The target is a DksA C4-type domain-containing protein from Bacillaceae, and the sequence used here may be a single domain of it.

Target sequence: MTYDRYTSIVQELTTSLQELEASRSQHPLIQQYIDDEITEVKQALNRVRDNQYGYCEMSGEEIPFDFIKMNPTCSTLHDALEWRRFGKISSYS

Starting design, an 88-residue minibinder: SIYSIFKKRGIKEVIGKFSEDGKRFSLTVVAEEDVIMTILFLILKIARELARKSLEEAKEILGDNLSVSIERKDGWVTVTIIPKELLQ

Predicted structure:
């Protein structure tokens, strides 16, 4: 059940990691942002490997799927709610 | 480069809006493919950094293949990034 709903998100995390690892910026600050994101994606994939993906690492509660969809590297419920409270991120294809 | 990420996802336009008090923001990305949150958050962090720079500094950071504009109005800073090949 759980693994079915996350399958496409995990695939996108894997693709994003490859894309990020292939990216290089000559500007040190931008490269640091890329490196930080690589770290977060790797940590999310570790949670998948450890059967912890989709659960808050602080409380053990399941993070609502809508929040995971919008923030696949999210590891706590507090951080998921923080982004929703102060900002809006949208993409369109 | 940042442009390589734009190219891979077919990103046509990025619009970042940041309140001057730093407490509120929005990010809009128009792209040919779905852009998943790992890339959206990277783009958000970059757009936020550019909102704190002069236009000349922002152009240097983004490189020659991306156009950037910065508008400051009514307590908001709007950063717009478009691949140069899409400007007409």
């Amino acid at each position: 059940m759980t693994y079915d709903r996350y399958t496409s998100i995990v695939q996108e995390l894997t693709t994003s990691l490859q894309e990020l690892e292939a990216s290089r910026s000559q500007h040190p600050l931008i490269q640091q942002y890329i490196d930080d994101e690589i770290t977060e994606v790797k940590q999310a994939l570790n949670r998948v490997r450890d059967n912890q993906y989709g659960y808050c690492e602080m409380s053990g509660e399941e993070i609502p799927f809508d929040f995971i969809k919008m923030n696949p590297t999210c590891s706590t419920l507090h951080d998921a709610l923080e982004w929703r409270r102060f900002g809006k991120i949208s993409s369109y294809s | 480069s940042i442009y390589s990420i734009f190219k891979k996802r077919g990103i046509k336009e990025v619009i970042g809006k940041f309140s001057e008090d730093g407490k509120r923001f929005s990010l809009t990305v128009v792209a040919e493919e779905d852009v998943i949150m790992t890339i959206l958050f990277l783009i958000l962090k970059i757009a936020r950094e550019l909102a704190r720079k002069s236009l000349e500094e922002a152009k240097e950071i983004l490189g020659d293949n991306l156009s950037v504009s910065i508008e400051r109005k009514d307590g908001w800073v709007t950063v717009t990034i478009i691949p140069k090949e899409l400007l007409q």

The site combines a helical face with a strand. The helical face offers the target's polar E12, S16, E19 and E37 beside its hydrophobic L20, L29, I30, Y33 and I34, while the strand runs from G87 to Y92, shortly after W83. The binder meets the helical face with its three helices, pairs its second strand with the target's strand, and reaches both regions with helix 2. All structures and binding effects described here come from computation, not from measurement.

The first mutant, I61→N in the binder's helix 3, is predicted to be severely damaging relative to the starting design. The isoleucine rests against target H27 and I30, whereas the asparagine mutant cannot be placed reliably on the target. A polar amide probably suits this nonpolar contact poorly.

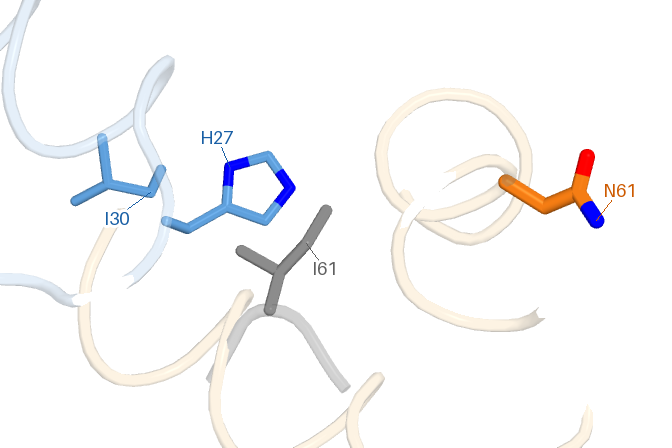
I61→N laid onto the earlier design's pose near target H27 and I30, with the old side chain in gray, the new one in orange and target residues in blue. The close-ups each come from a single predicted structure, whose polar contacts are dashed; only those that persist from model to model count as bonds in the text.

I61→V is computed to be strongly unfavorable. Valine still reaches target H27 and I30, but binder M37 and F41 lose target I89, and binder T38 loses target V41. Although valine is only one carbon smaller, keeping it in contact may require a shift of the binder that loosens helix 2.

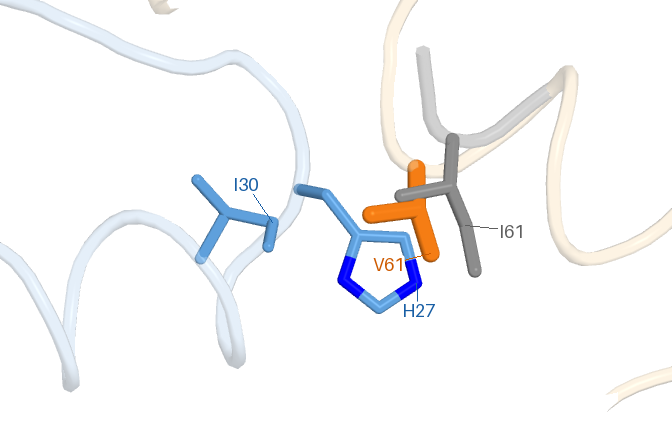
I61→V beside target H27 and I30.

With E49→I in helix 2, the predicted effect is negative. Both side chains lie against target L29 and Y33, but only glutamate can hydrogen-bond to the tyrosine. The loss of that bond is the likely cost, and added hydrophobicity does not appear to repay it.

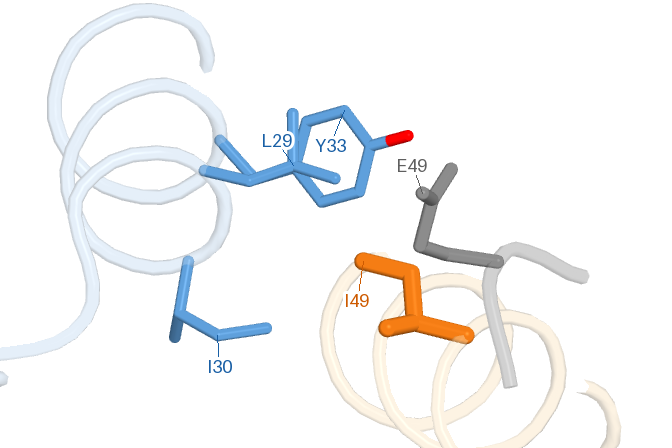
E49→I with target L29, I30 and Y33.

I61→S gives a far poorer predicted binder. No dependable arrangement of the complex emerges, so the new contacts are unknown. Serine is both small and polar, and presumably cannot replace the hydrocarbon surface that isoleucine presents to target H27 and I30.

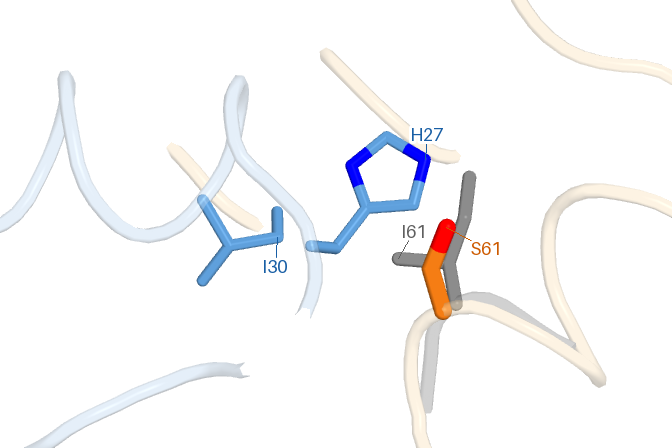
I61→S superimposed on the earlier design's pose, next to target H27 and I30.

L27→R, in strand 2, is predicted to be tolerated, without a gain, so the starting design remains the best design so far. Leucine contacts target I89, and its backbone hydrogen-bonds to target K88 and S90. Arginine keeps I89 and adds target W83, but those backbone bonds disappear, as does the one from binder F25 to K88. Among other shifts, binder K45 gains a salt bridge to target E40, so gains and losses may roughly cancel.

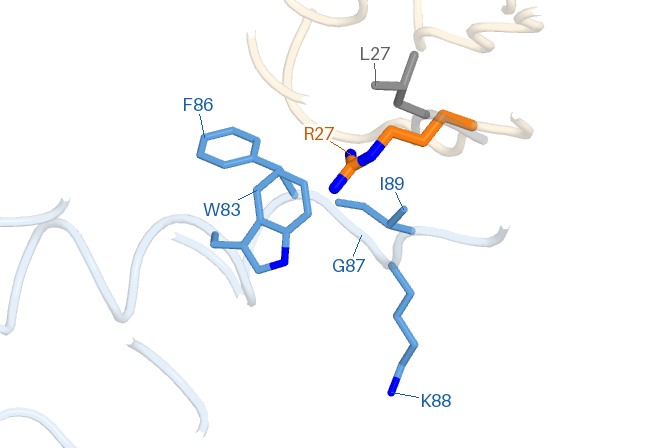
L27→R among target W83, F86, G87, K88 and I89.

I39→V in helix 2 is computed to be neutral. Isoleucine sits against target L20, while the shorter valine gives up that contact and only grazes target E19. This suggests that the contact with L20 contributes little.

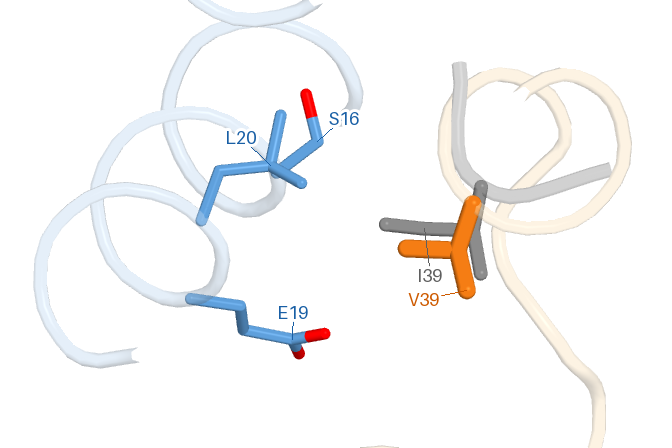
I39→V near target S16, E19 and L20.

For I61→Y, the predicted effect is strongly negative. The isoleucine's fit against target H27 and I30 gives way to a complex too uncertain to interpret. Tyrosine may be too bulky or too flat for the space. Taken with asparagine, valine and serine, it suggests that this position needs both the nonpolar character and the particular shape of isoleucine.

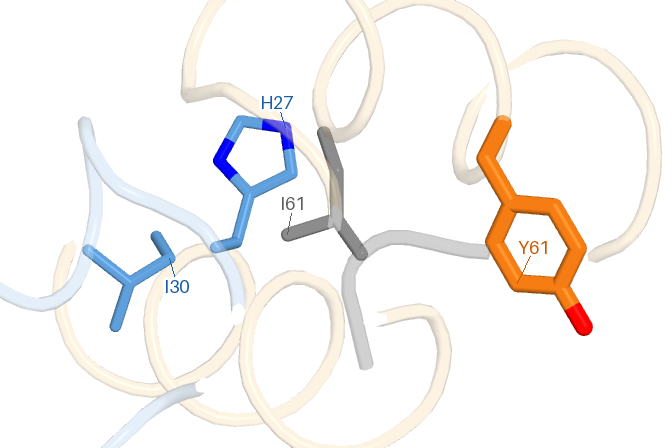
I61→Y overlaid on the earlier design's pose, with target H27 and I30.

A31→W in strand 2 leaves predicted binding about the same. The backbone hydrogen bond to target Y92 persists, and the indole spreads over target S91, Y92 and S93, while binder L40 loses S91. Covering the end of the target chain may be worth little, or the loss at L40 may offset it.

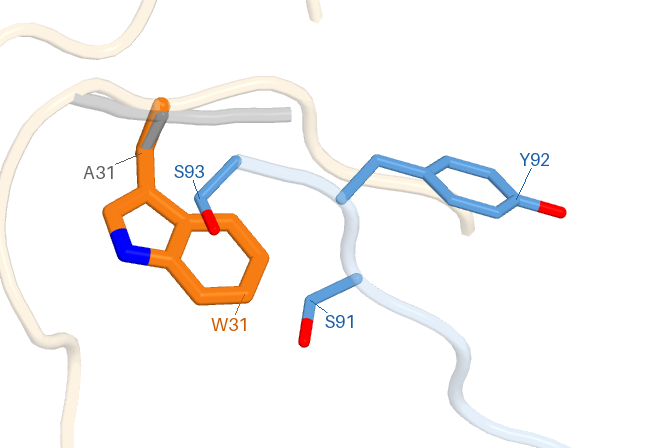
A31→W alongside target S91, Y92 and S93.

The helix 2 mutation M37→V is predicted to be tolerated. Methionine touches target M70, P72 and I89, and valine retains M70 and P72. The longer reach to I89 seems dispensable, perhaps because binder L27, L40 and F41 also cover that residue.

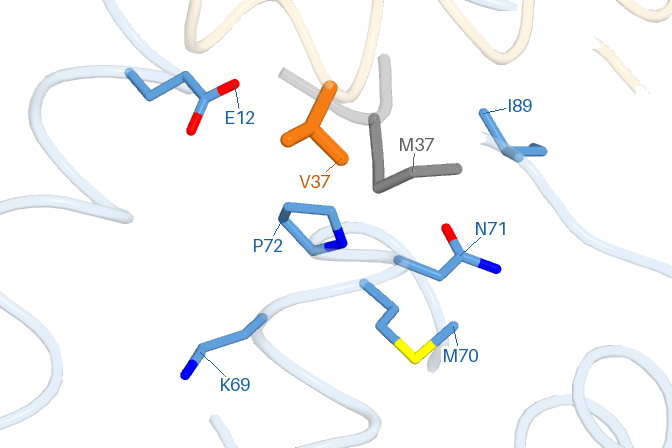
M37→V with target E12, M70, P72, I89 and neighboring residues.

R48→I, also in helix 2, has essentially no predicted effect. Neither side chain makes a lasting contact with the target, which probably explains why the charge can be removed. Elsewhere, binder M37 loses target I89 at no apparent cost.

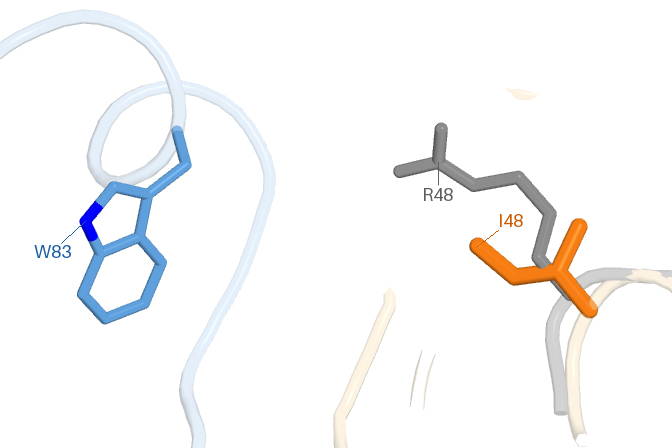
R48→I shown with target W83.

E32→T, in the loop after strand 2, is computed to be neither favorable nor unfavorable. Glutamate and threonine each only brush target S93, and binder M37 again loses target I89. The position appears peripheral to the interface.

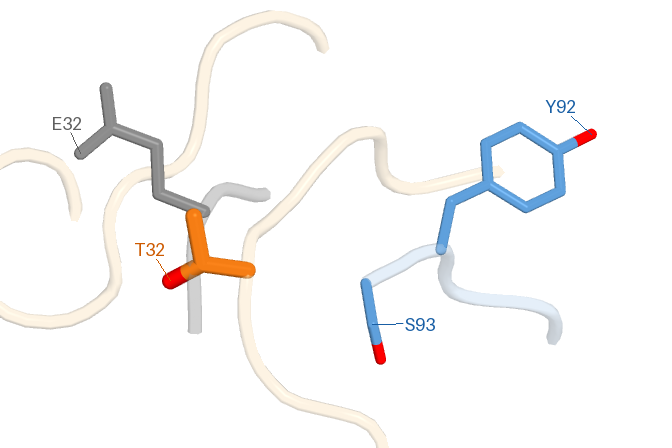
E32→T near target Y92 and S93.

At the next loop position, E33→Y is predicted to be highly damaging. The binder's glutamate makes only marginal contact with target S93, yet the mutant has no trustworthy placement on the target. The contacts do not explain this result, though an effect on the loop's shape is possible.

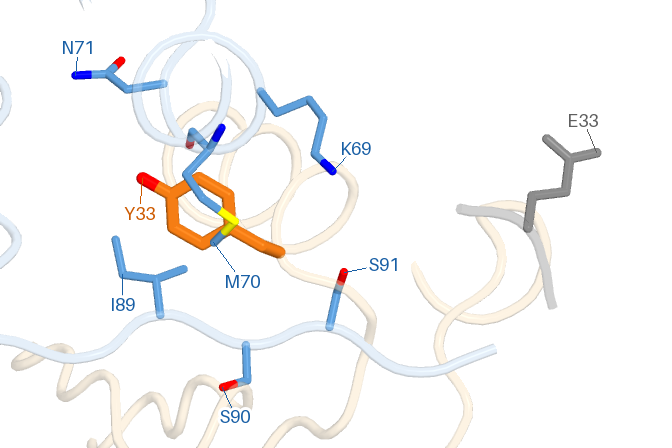
E33→Y laid onto the earlier design's pose, with target K69 to N71 and I89 to S91.

K45→E reverses a charge on helix 2 and is predicted to be tolerated. The salt bridge to target E37 goes, along with the contact between binder M37 and target I89, but glutamate still lies against target Y33 as lysine does. Salt bridges open to water often contribute little net energy, which may be the case here.

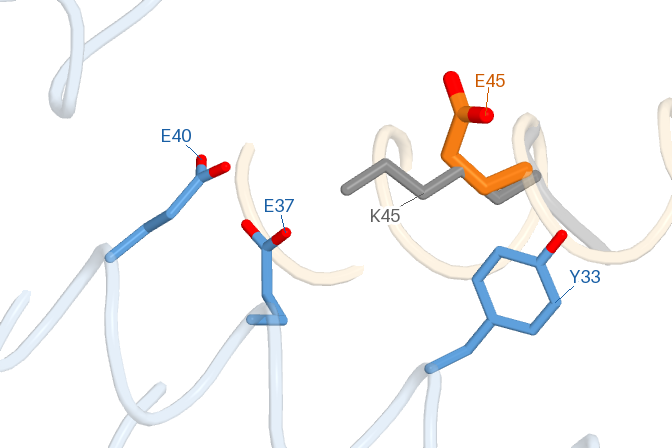
K45→E with target Y33, E37 and E40.

R9→P in helix 1 makes a much poorer predicted binder. Arginine forms salt bridges with target E12 and E19, whereas the mutant's position on the target is unresolved. Proline removes the positive charge and also lacks the backbone NH that a helix uses for hydrogen bonding. Either could be responsible, and this mutant does not separate them.

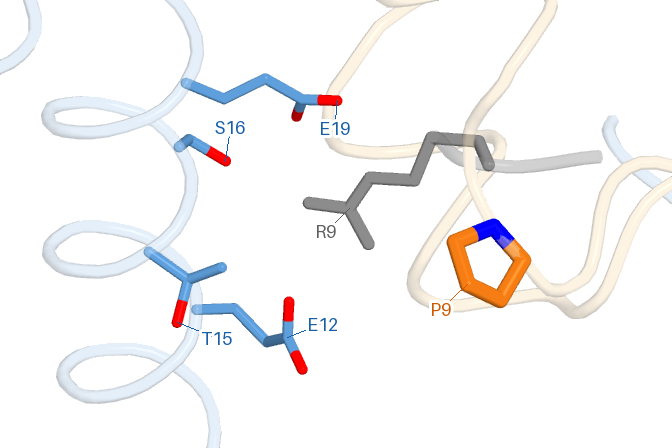
R9→P superimposed on the earlier design's pose, near target E12, T15, S16 and E19.

I36→T, in the loop leading into helix 2, is computed to be strongly favorable, and this mutant becomes the best design so far. Threonine keeps the isoleucine's contact with target E12 and adds a hydrogen bond to target S16. Packing also appears between binder T38 and target S16, binder I46 and target Y33, and binder I61 and target L29. A small hydroxyl-bearing residue plausibly suits this polar patch better than a hydrocarbon does, and may let the binder settle more closely along the helical face.

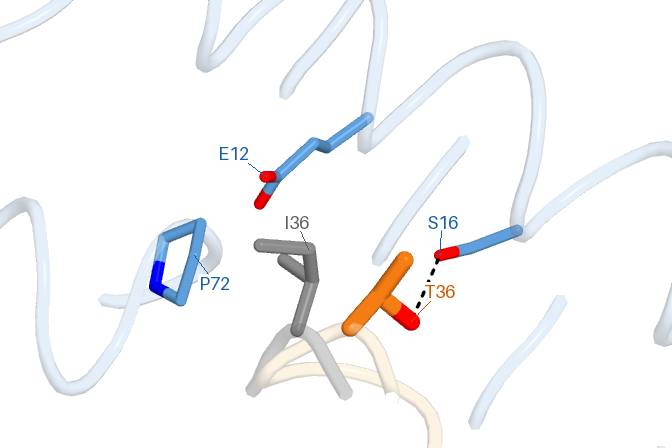
I36→T with target E12, S16 and P72.

K8→H in helix 1, made on the design carrying T36, has a strongly negative predicted effect. Lysine lies along target E19, which histidine hardly reaches, and target E37 trades its contact with binder T38 for one with binder L42. Histidine is shorter and mostly uncharged at neutral pH, so it is probably a poorer partner for the acidic E19. The lysine stays.

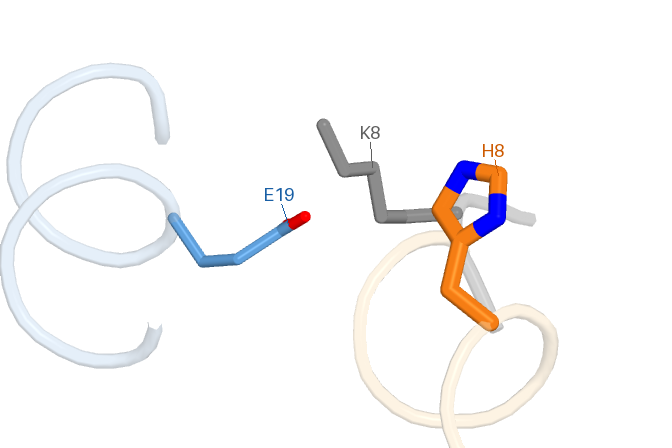
K8→H beside target E19.

S26→E in strand 2 is predicted to be advantageous, and it joins T36 in the best design so far. Serine and glutamate both make only glancing contact with target K88, so direct contacts do not account for the gain. Longer-range attraction between the carboxylate and that lysine is a reasonable guess, although no salt bridge is seen.

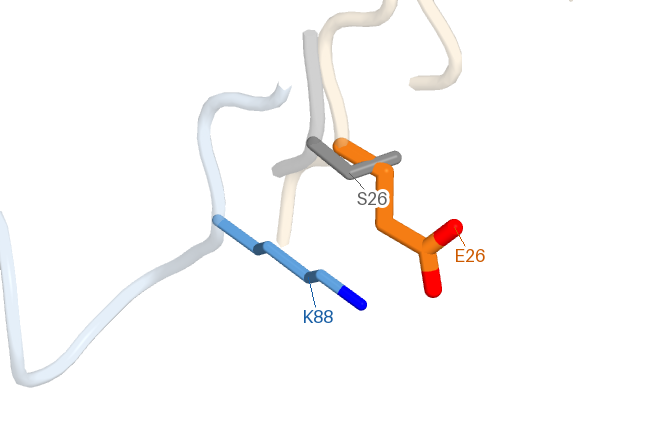
S26→E next to target K88.

T38→R in helix 2, added to the design with E26 and T36, is computed to be unfavorable and is not kept. Threonine nestles against target S16 and E37. Arginine forms a salt bridge with E37, contacts target V41 and T73, and hydrogen-bonds to target N71 and T73. Binder L42 also gains target E37, but position 38 leaves S16 and binder I46 loses target Y33. The cost of fitting a large charged group into the interface may outweigh the new interactions.

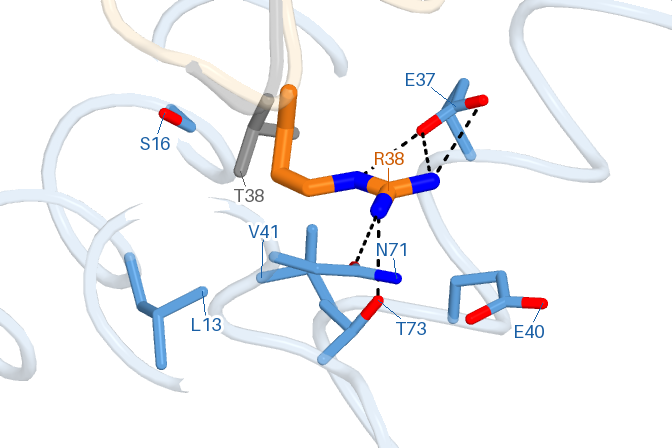
T38→R among target S16, E37, V41, N71, T73 and nearby residues.

The best design overall carries S26→E/I36→T. It is a far better predicted binder than the starting design, and its interface is modelled with confidence.

Final sequence: SIYSIFKKRGIKEVIGKFSEDGKRFELTVVAEEDVTMTILFLILKIARELARKSLEEAKEILGDNLSVSIERKDGWVTVTIIPKELLQ

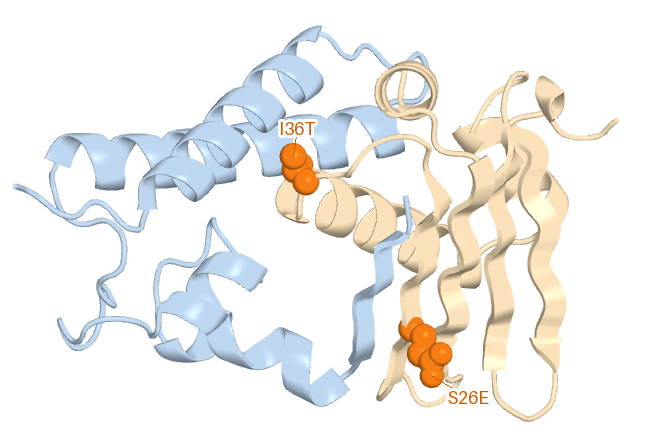
The whole final complex, with the target in pale blue, the binder in pale orange and the side chains of S26→E/I36→T as orange spheres.

Against this target, the predictions favor a binder that covers both the helical face and the strand. Binder F25, L27, V29 and A31 pair through their backbones with the target from F86 to Y92. On helix 2, F41 meets target W83 and I89, while L42 and I46 cover the patch formed by target I30, Y33 and I34. Apart from L27 and A31, these residues are not varied, so their roles rest on the modelled structure alone.

At the hydrophobic end of the helical face, the predictions favor isoleucine at binder position 61, against target H27 and I30, and a hydrogen-bonding glutamate at 49, facing target Y33. At the polar end, they favor threonine at 36 for its bond to target S16, a compact threonine at 38, and the long, positive K8 and R9 near target E19. Glutamate is preferred to serine at 26, near target K88. Binder positions 27, 31, 32, 37, 39, 45 and 48 each accept the one alternative tried, without predicted benefit.

The changes to avoid, by these predictions, are a smaller, polar or aromatic residue at 61, histidine at 8, proline at 9 and tyrosine at 33, and less severely isoleucine at 49 and arginine at 38. Matching the local size and polarity appears to matter more for predicted binding than adding contacts with a larger side chain.